# Shaping an antibody interface against CutA

The target is the divalent-cation tolerance protein CutA from Pseudomonadota.

Target sequence: MSNYKLLYITCGSKLEANKIGKFLVKNKLAACTNIIPNIQSIFKWNNKVKSSKEYILIGKTQKKNIKKIIKSVKSQHSYDCPCILFFNIHSGSNTFLKWISNNS

Starting antibody Fv, numbered sequentially along each chain: VH: EVQLVESGGGLVQPKGSLKLSCATSGFTFSNYVMHWVRQAPGKDLEWVARISSKRSDYATYYAASVKDRITISRDDSQSMLYLEMNSLRSEDTAMYYCVRPPDNREAFILGFWGQGTTLTVSS VL: EIQMTQTTSSLSASLGDRVTISCRASQDIRGFVNWYQQQPDGAVKLLIYYAKKLYSGVPSRFSGSGSGTDYSLTITNLEQEDIATYFCQQHYGASLTFGGGTKLEIK

Predicted complex (target, then binder):
């Protein structure tokens, strides 16, 4: 399993995605973040299928940051149970992976 | 109908202890974040603490002013929220409100408020 | 922690008036502001969340605005039932903080 992780967070607003994204970069918990705006989320909640407009916050980070990211994002996320997932980065250009290491 | 009924307030000596309760009904209690908010006589509202839902592993968060003296807890089987307060001070004199978000997805929106219970710390 | 300031502690207005209640944050809070109404008997209800979103069941004569550090609640066509104290609350930082409140009275 590689040291590098892709962070996936769903947010209820662009403002929240910006807040958390900036927090992660400022604190070197992610090397960079990206916001995918205006997604349609379809999910079951309270035994009903719901649809809502959301935002995806993507981050590039290292395995060493996982616990701190989860703790700090949970404490400030407006959702009670926010989606915070990590995907293994199988491979990438060596210069960019090094950049992730230097900035997270 | 969502109902939040606080109890357990009263007159307490300085350095004493008290446990407030909030009896809840009309919703699936275990699915919701719950909060305590207080208001000293003639003063601002002050957020005290929150406890997350079952699915968020009951994580707790406290205002800095009350950290170490106050414990928020819940009993999902009885649909009860609690606030245990120790080493009470005169500045803890307040009306204490039990608060639930408007839906079980939100953590920080203070949607439903109980009627409150009054704690008075004698000097 | 983030401080919320409501410099006007009380306001007097007439029925039918338009009033604006101001709230200032000690730092940019990016619209993470809710507004609450507290009745004279102490009952509290949510009015506005995320600075501008009207909560279900709240009359449309209530509206929220602002950005950055400066936020406001506007009540148009003032009614007797609007006699209350109004609080802003931020949830941008790690803890929630409230403004000092603005008491609205009818002349």
């Amino acid at each position: 399993m590689s040291n590098y992780k892709l962070l996936y967070i769903t947010c209820g607003s662009k403002l929240e995605a910006n807040k958390i994204g900036k927090f992660l970069v400022k604190n070197k918990l992610a090397a960079c973040t990206n916001i995918i705006p205006n997604i349609q989320s379809i999910f079951k909640w309270n035994n009903k299928v719901k649809s809502s407009k959301e935002y995806i916050l993507i981050g590039k980070t290292q395995k060493k940051n996982i616990k701190k990211i989860i703790k700090s994002v949970k404490s400030q996320h407006s959702y009670d149970c926010p989606c915070i997932l990590f995907f293994n980065i199988h491979s990438g250009s060596n210069t960019f992976l090094k950049w992730i290491s230097n900035n997270s | 109908e969502v109902q939040l009924v606080e109890s357990g307030g009263g007159l307490v000596q300085p350095k004493g202890s008290l446990k407030l309760s909030c009896a809840t009904s009309g919703f699936t209690f275990s699915n919701y974040v719950m909060h305590w908010v207080r208001q000293a006589p003639g003063k601002d509202l002050e957020w005290v603490a929150r406890i997350s839902s079952k699915r968020s592993d009951y994580a707790t968060y406290y205002a800095a002013s009350v950290k170490d003296r106050i414990t928020i807890s819940r009993d999902d089987s009885q649909s009860m929220l609690y606030l245990e307060m120790n080493s009470l001070r005169s500045e803890d004199t307040a009306m204490y409100y039990c608060v639930r978000p408007p839906d079980n997805r939100e953590a920080f929106i203070l949607g439903f408020w109980g009627q409150g219970t009054t704690l008075t710390v004698s000097s | 922690e983030i401080q919320m300031t409501q410099t006007t502690s009380s306001l007097s207005a007439s029925l039918g008036d338009r009033v604006t209640i101001s709230c200032r944050a000690s730092q940019d809070i990016r619209g993470f502001v809710n507004w609450y109404q507290q009745q004279p008997d102490g009952a509290v209800k949510l009015l506005i969340y995320y600075a501008k979103k009207l909560y279900s069941g709240v009359p449309s004569r209530f509206s929220g605005s602002g950005s950055g550090t400066d936020y406001s609640l506007t009540i148009t066509n003032l009614e007797q039932e609007d006699i209350a104290t109004y609080f802003c609350q931020q949830h941008y930082g790690a803890s929630l903080t409230f403004g000092g409140g603005t008491k609205l009275e009818i002349k």

Every structure and binding outcome here comes from a prediction model, and none has been measured.

## Around target Asp80

Round 1 makes heavy S53Y + light R30P in the starting design. Heavy Ser53 hydrogen-bonds to target Asp80, while light Arg30 holds its positive charge near that of target Lys22. The pair underperforms in silico and is dropped.

Heavy Tyr53 lies against target Asp80 and Cys81, bonding to Asp80 through its backbone, and light Pro30 only grazes target Leu15. Heavy Asn104 also trades its bonds to target Trp45 and Asn46 for one to the Asp80 backbone. Either the bulky ring or the rigid proline could be responsible.

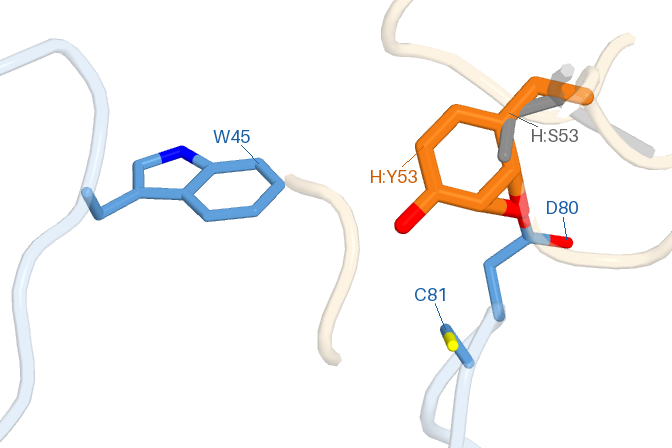
Heavy S53Y, with the old side chain in gray, the new one in orange, and target Trp45, Asp80 and Cys81 in blue. The close-ups each come from a single predicted structure, whose polar contacts are dashed; only those that persist from model to model count as bonds in the text.

Round 2 tries heavy S56G + E106L. Heavy Ser56 touches target Asp80 and hydrogen-bonds to its backbone, whereas heavy Glu106 just brushes target Ser78 and Asp80. Predicted binding is about the same, so the starting design remains the current lead. Glycine gives up the hydrogen bond, and leucine gains contact with target Tyr79. The two effects may cancel, or both may be small.

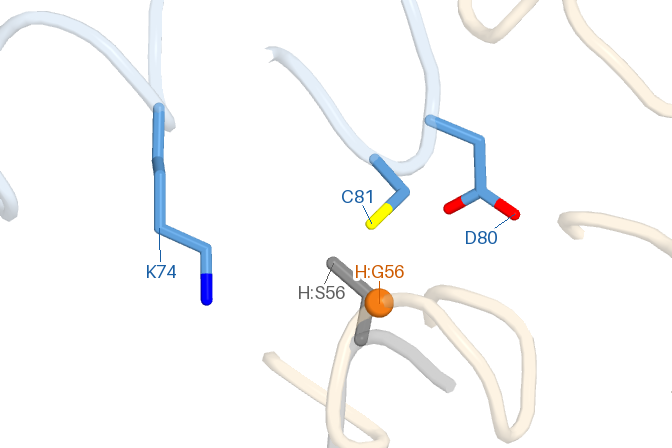
Heavy S56G beside target Lys74, Asp80 and Cys81.

## Target Ser78 and the helix lysines

Round 3 combines heavy F108L + light Y92F. Heavy Phe108 rests on target Gln76, His77 and Ser78, and light Tyr92 meets target Lys19 through packing and a backbone hydrogen bond. This design is predicted to bind more tightly and becomes the current lead.

Heavy Leu108 packs against target Ser78 alone, while light Phe92 keeps both interactions with target Lys19, suggesting that the tyrosine hydroxyl is dispensable. No new contact explains the gain.

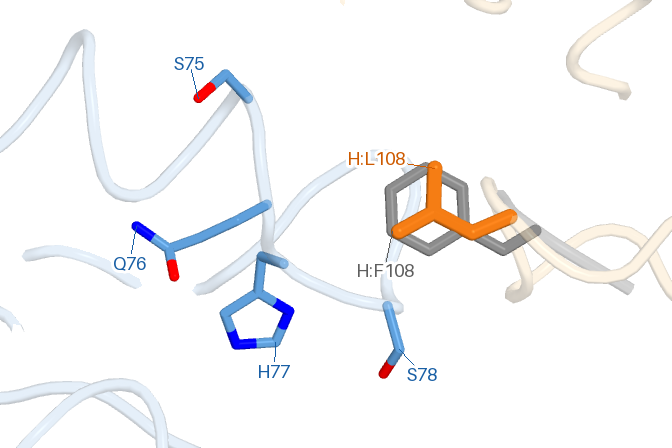
Heavy F108L next to target Ser75, Gln76, His77 and Ser78.

Round 4 introduces two acids, heavy N31D + light R30E. Heavy Asn31 makes only glancing contact with target Asn46 and Asp80, and light Arg30 still faces target Lys22. Together the mutations are expected to help, and both carry forward.

Light Glu30 forms a salt bridge with target Lys22, while heavy Asp31 stays as peripheral as the asparagine. Turning repulsion into attraction is a plausible reason, though this round cannot separate the two mutations.

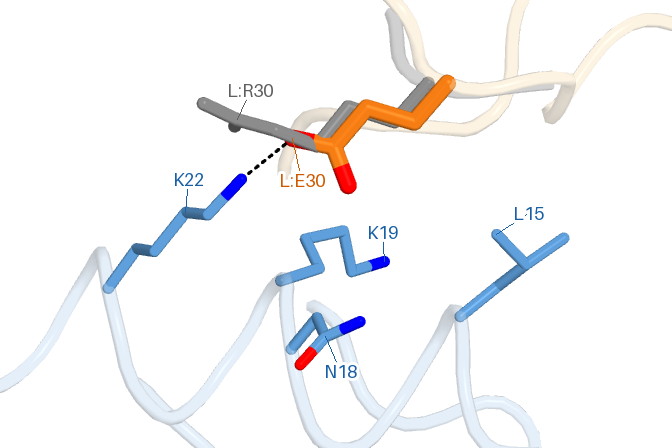
Light R30E with target Leu15, Asn18, Lys19 and Lys22.

Round 5 tests heavy N104H + light E30R. In the current lead, heavy Asn104 hydrogen-bonds to target Trp45 and Asn46, and light Glu30 pairs with target Lys22. The variant is predicted to bind more weakly and is set aside.

Heavy His104 packs against target Trp45 and bonds to it, but has no bond to Asn46. Light Arg30 again puts a positive charge beside target Lys22. That fits a preference for an acid there, although the histidine may contribute too.

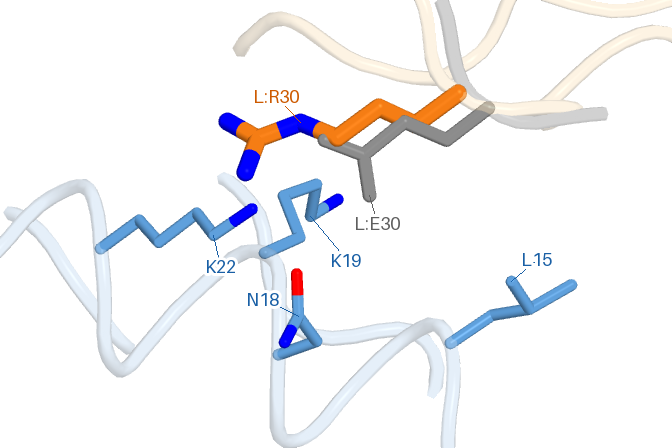
Light E30R with target Leu15, Asn18, Lys19 and Lys22.

Round 6 makes a single mutation, heavy A107V, where alanine shares a backbone-to-backbone hydrogen bond with target Ser78. Valine outperforms it in silico and joins the current lead.

The bond survives, and the branched side chain now nestles against target Ser78, Tyr79 and Asp80. Its neighbors adjust: heavy Asn104 leaves target Trp45 and Asn46 for the Asp80 backbone, and heavy Arg105 exchanges contact with target Trp45 for bonds to target Ser52 and Ser78. Valine probably fills spare room without prying the two backbones apart.

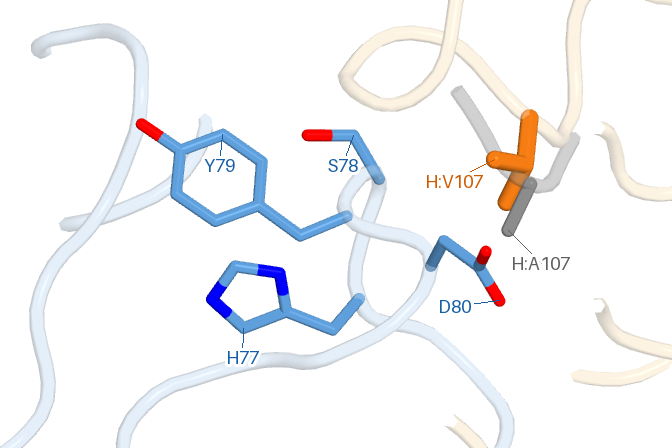
Heavy A107V against target His77, Ser78, Tyr79 and Asp80.

Round 7 swaps two hydrophobic residues for charged ones with heavy V33K + light F92E. Heavy Val33 sits against target Asp80, and light Phe92 lies along target Lys19, bonding to it through the backbone. Predicted binding is far weaker, and neither mutation is kept.

Each new charge has an opposite charge nearby, yet no salt bridge forms. Heavy Lys33 hardly reaches target Lys74 and Asp80, light Glu92 still touches target Lys19 but loses the backbone bond, and heavy Ser56 loses a bond to target Asp80. Charged groups are costly to pull out of water, and these seem to get little in return.

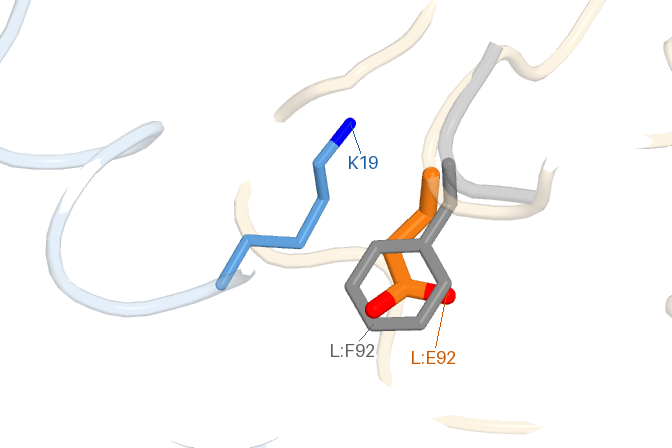
Light F92E beside target Lys19.

Round 8 changes only light F32D, replacing a ring that spans target Leu15, Glu16 and Lys19. The mutation is expected to hurt badly, so the phenylalanine stays.

Light Asp32 does make a salt bridge with target Lys19, but the broad packing on the helix disappears, and the hydrogen bonds that heavy Asn104 and Arg105 gained in round 6 go too. A charge pair is apparently a poor substitute for the surface that the ring covers.

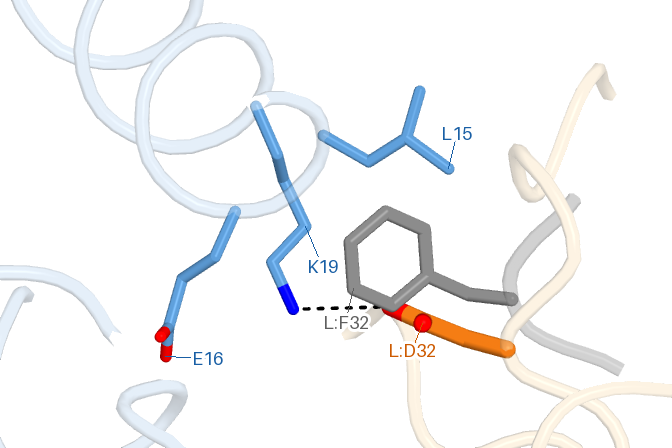
Light F32D facing target Leu15, Glu16 and Lys19.

## Target Trp45, Asp80 and the helix face

Round 9 brings heavy R55L + E106R. Heavy Arg55 skims target Trp45 and Cys81, and heavy Glu106 now bonds backbone to backbone with target Ser78. The variant performs about equally in silico, leaving the current lead in place.

Heavy Leu55 settles against target Cys81, and heavy Arg106 retains the backbone bond. The charge reversal is likely tolerated because that bond does not involve the side chain.

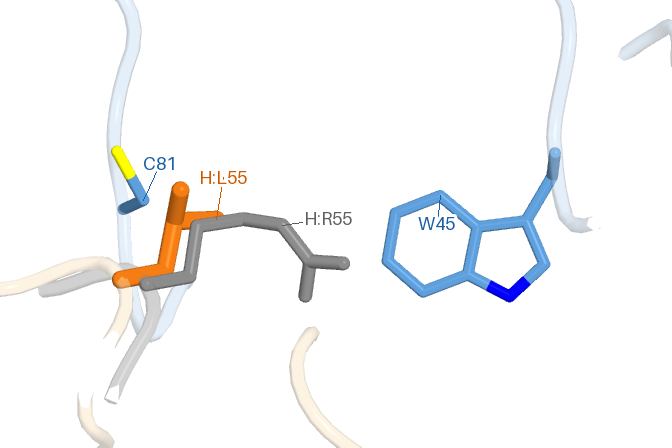
Heavy R55L near target Trp45 and Cys81.

Round 10 pairs heavy S52K + N104H. Heavy Ser52 has only faint contact with target Asp80, while heavy Asn104 shares a backbone hydrogen bond with that residue. The result outperforms the current lead in silico and takes its place.

Heavy Lys52 stretches along target Asp80 and hydrogen-bonds to the backbones of target Lys74 and Asp80. Heavy His104 keeps the backbone bond and adds packing on target Trp45. Elsewhere, heavy Asp31 bonds to target Asn46, and light Ala94 meets target Ser75. Lysine's reach and histidine's flat ring may both contribute, but the same histidine was part of the round 5 variant, so its own effect is unresolved.

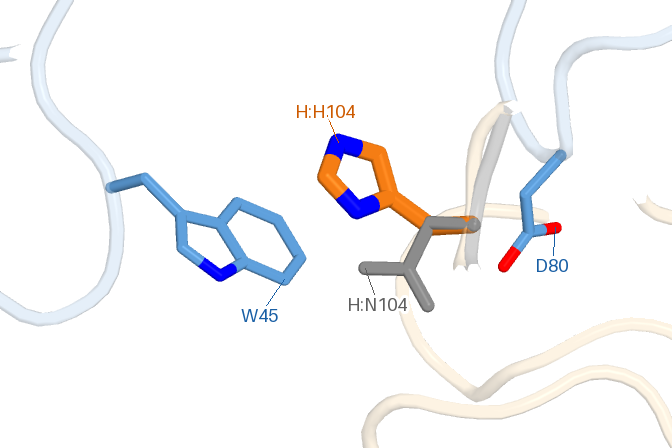
Heavy N104H with target Trp45 and Asp80.

Round 11 tries heavy S53R + light F32L. Heavy Ser53 bonds to target Asp80 through both backbone and side chain, and light Phe32 covers target Leu15, Glu16 and Lys19. The design underperforms by a wide margin in silico and is discarded.

The model cannot place this antibody reliably, so there are no new contacts to interpret. Crowding near target Asp80 and loss of the aromatic ring are both possible causes, in keeping with rounds 1 and 8.

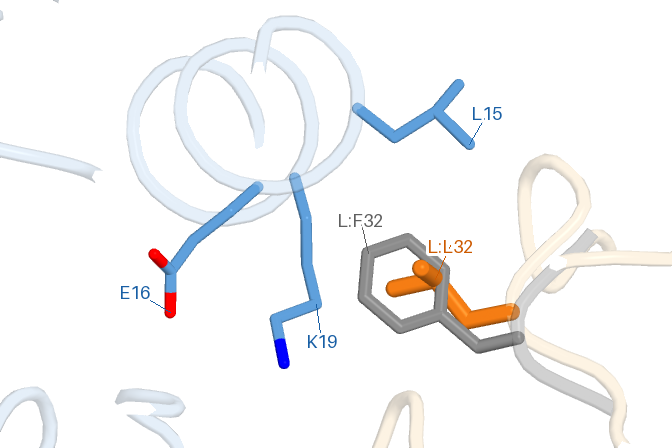
Light F32L with target Leu15, Glu16 and Lys19.

## Along target Gln76 to Cys81

Round 12 alters two neighbors, heavy V107W + L108E. Heavy Val107 fits against target Ser78, Tyr79 and Asp80, while heavy Leu108 by now only brushes target Gln76 and His77. The pair is predicted to bind much more weakly and is not retained.

Heavy Trp107 bonds to the backbones of target His77 and Ser78 but no longer packs against Tyr79 or Asp80. Heavy Glu108 lands near the like charge of target Glu16, and heavy Arg50 and Tyr61 both lose hold of target Ser75. Excess bulk, repulsion or both may be shifting the interface.

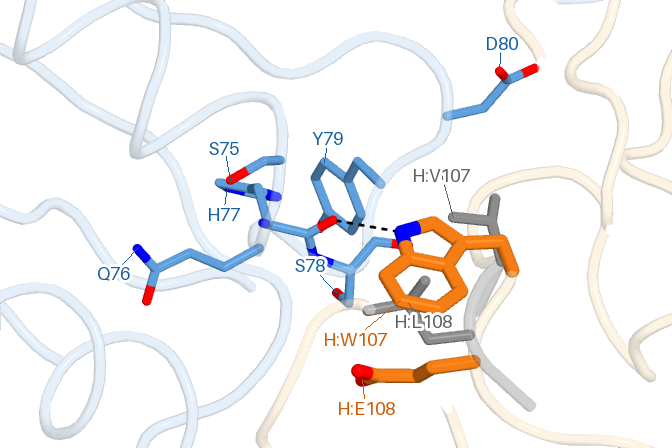
Heavy V107W + L108E along target residues Ser75 through Asp80.

Round 13 makes heavy L108F alone, restoring the original ring where leucine lightly touches target Gln76 and His77. The reversal is expected to hurt, and leucine stays.

Heavy Phe108 makes fuller contact, packing against target Gln76 and Ser78, but other contacts reshuffle. Heavy Asp31 loses its bond to target Asn46, heavy Arg105 comes off target Phe43, and the backbone bond to target Asp80 passes from heavy His104 to Arg105. The smaller leucine may let the rest of the loop sit better, which would also fit round 3.

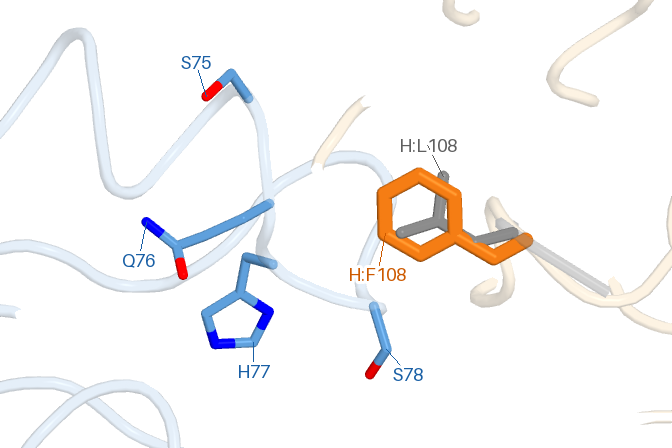
Heavy L108F next to target Ser75, Gln76, His77 and Ser78.

Round 14 tests heavy R55S + S56Y. Heavy Arg55 now leans on target Trp45, and heavy Ser56 hydrogen-bonds to both the backbone and side chain of target Asp80. Far weaker binding is predicted, so the current lead stands.

Heavy Ser55 has no stable contact with the target, while heavy Tyr56 rests on target Asp80 and Cys81 without serine's bonds. Since glycine was tolerated at heavy 56 in round 2, tyrosine's bulk may matter as well as the lost bonds. The missing arginine could also play a part.

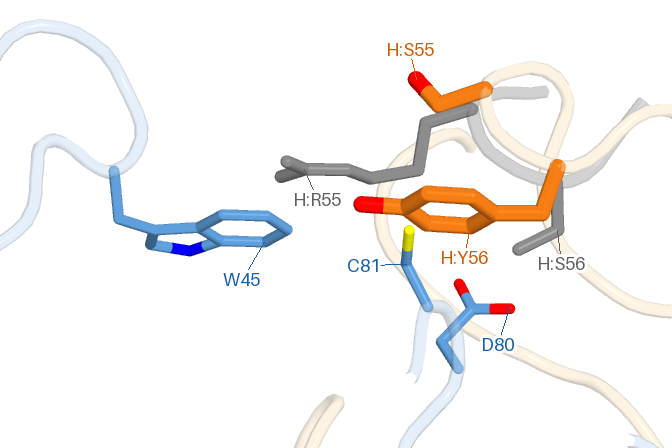
Heavy R55S + S56Y near target Trp45, Asp80 and Cys81.

Round 15 makes heavy E106N, at a residue whose backbone bonds to that of target Ser78. Predicted binding is essentially unchanged, and glutamate is kept. Asparagine makes the same bond, again suggesting that this side chain matters little.

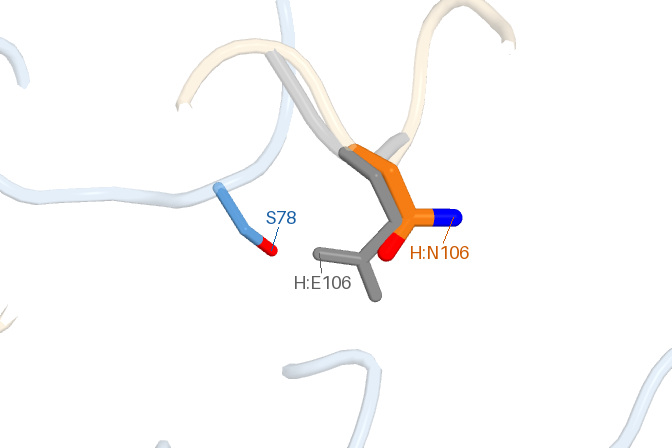
Heavy E106N beside target Ser78.

## The whole interface

The best design overall comes from round 10. It carries heavy N31D + S52K + N104H + A107V + F108L and light R30E + Y92F, and it is predicted to bind far more tightly than the starting antibody, with a confidently modelled interface.

Final design: VH: EVQLVESGGGLVQPKGSLKLSCATSGFTFSDYVMHWVRQAPGKDLEWVARIKSKRSDYATYYAASVKDRITISRDDSQSMLYLEMNSLRSEDTAMYYCVRPPDHREVLILGFWGQGTTLTVSS VL: EIQMTQTTSSLSASLGDRVTISCRASQDIEGFVNWYQQQPDGAVKLLIYYAKKLYSGVPSRFSGSGSGTDYSLTITNLEQEDIATYFCQQHFGASLTFGGGTKLEIK

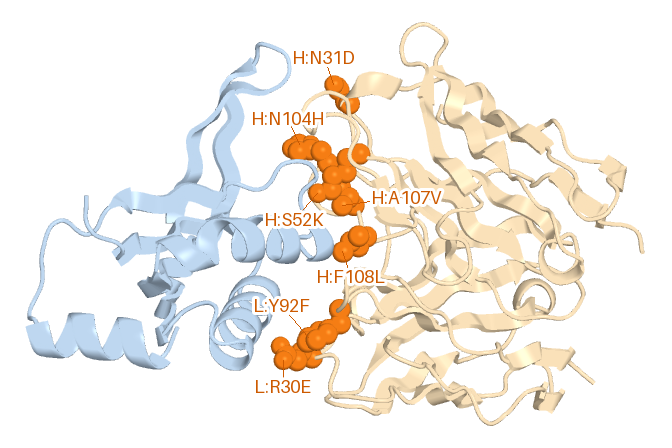
The final complex, with the target in pale blue, the antibody in pale orange and the side chains that differ from the start as orange spheres.

The predictions favor a close fit around the target loop from Ser78 to Asp80. Small serines at heavy 53 and 56 and a long lysine at heavy 52 surround target Asp80 with hydrogen bonds, with heavy Val33 packed alongside. Heavy 107 favors a compact, branched valine, and heavy 108 prefers leucine to phenylalanine, each supported by a single mutation. Heavy 106 works through its backbone and accepts varied side chains.

Beside that loop, the favored design sets heavy His104 against target Trp45, while heavy Arg105 packs against target Phe43 and Tyr79 and pairs with Glu54. Heavy Arg50 and Tyr61 hold target Ser75, though they, like heavy Arg105, were never varied. On the target helix, the predictions favor aromatic rings at light 32 and 92 around Lys19, and an acid at light 30 opposite Lys22.

The clearest thing to avoid is trading the ring at light 32 for a salt bridge. Paired mutations also argue, less directly, against bulky residues at heavy 53, 56 and 107, against charges at heavy 33 and light 92, and against like charges near target Glu16 or Lys22.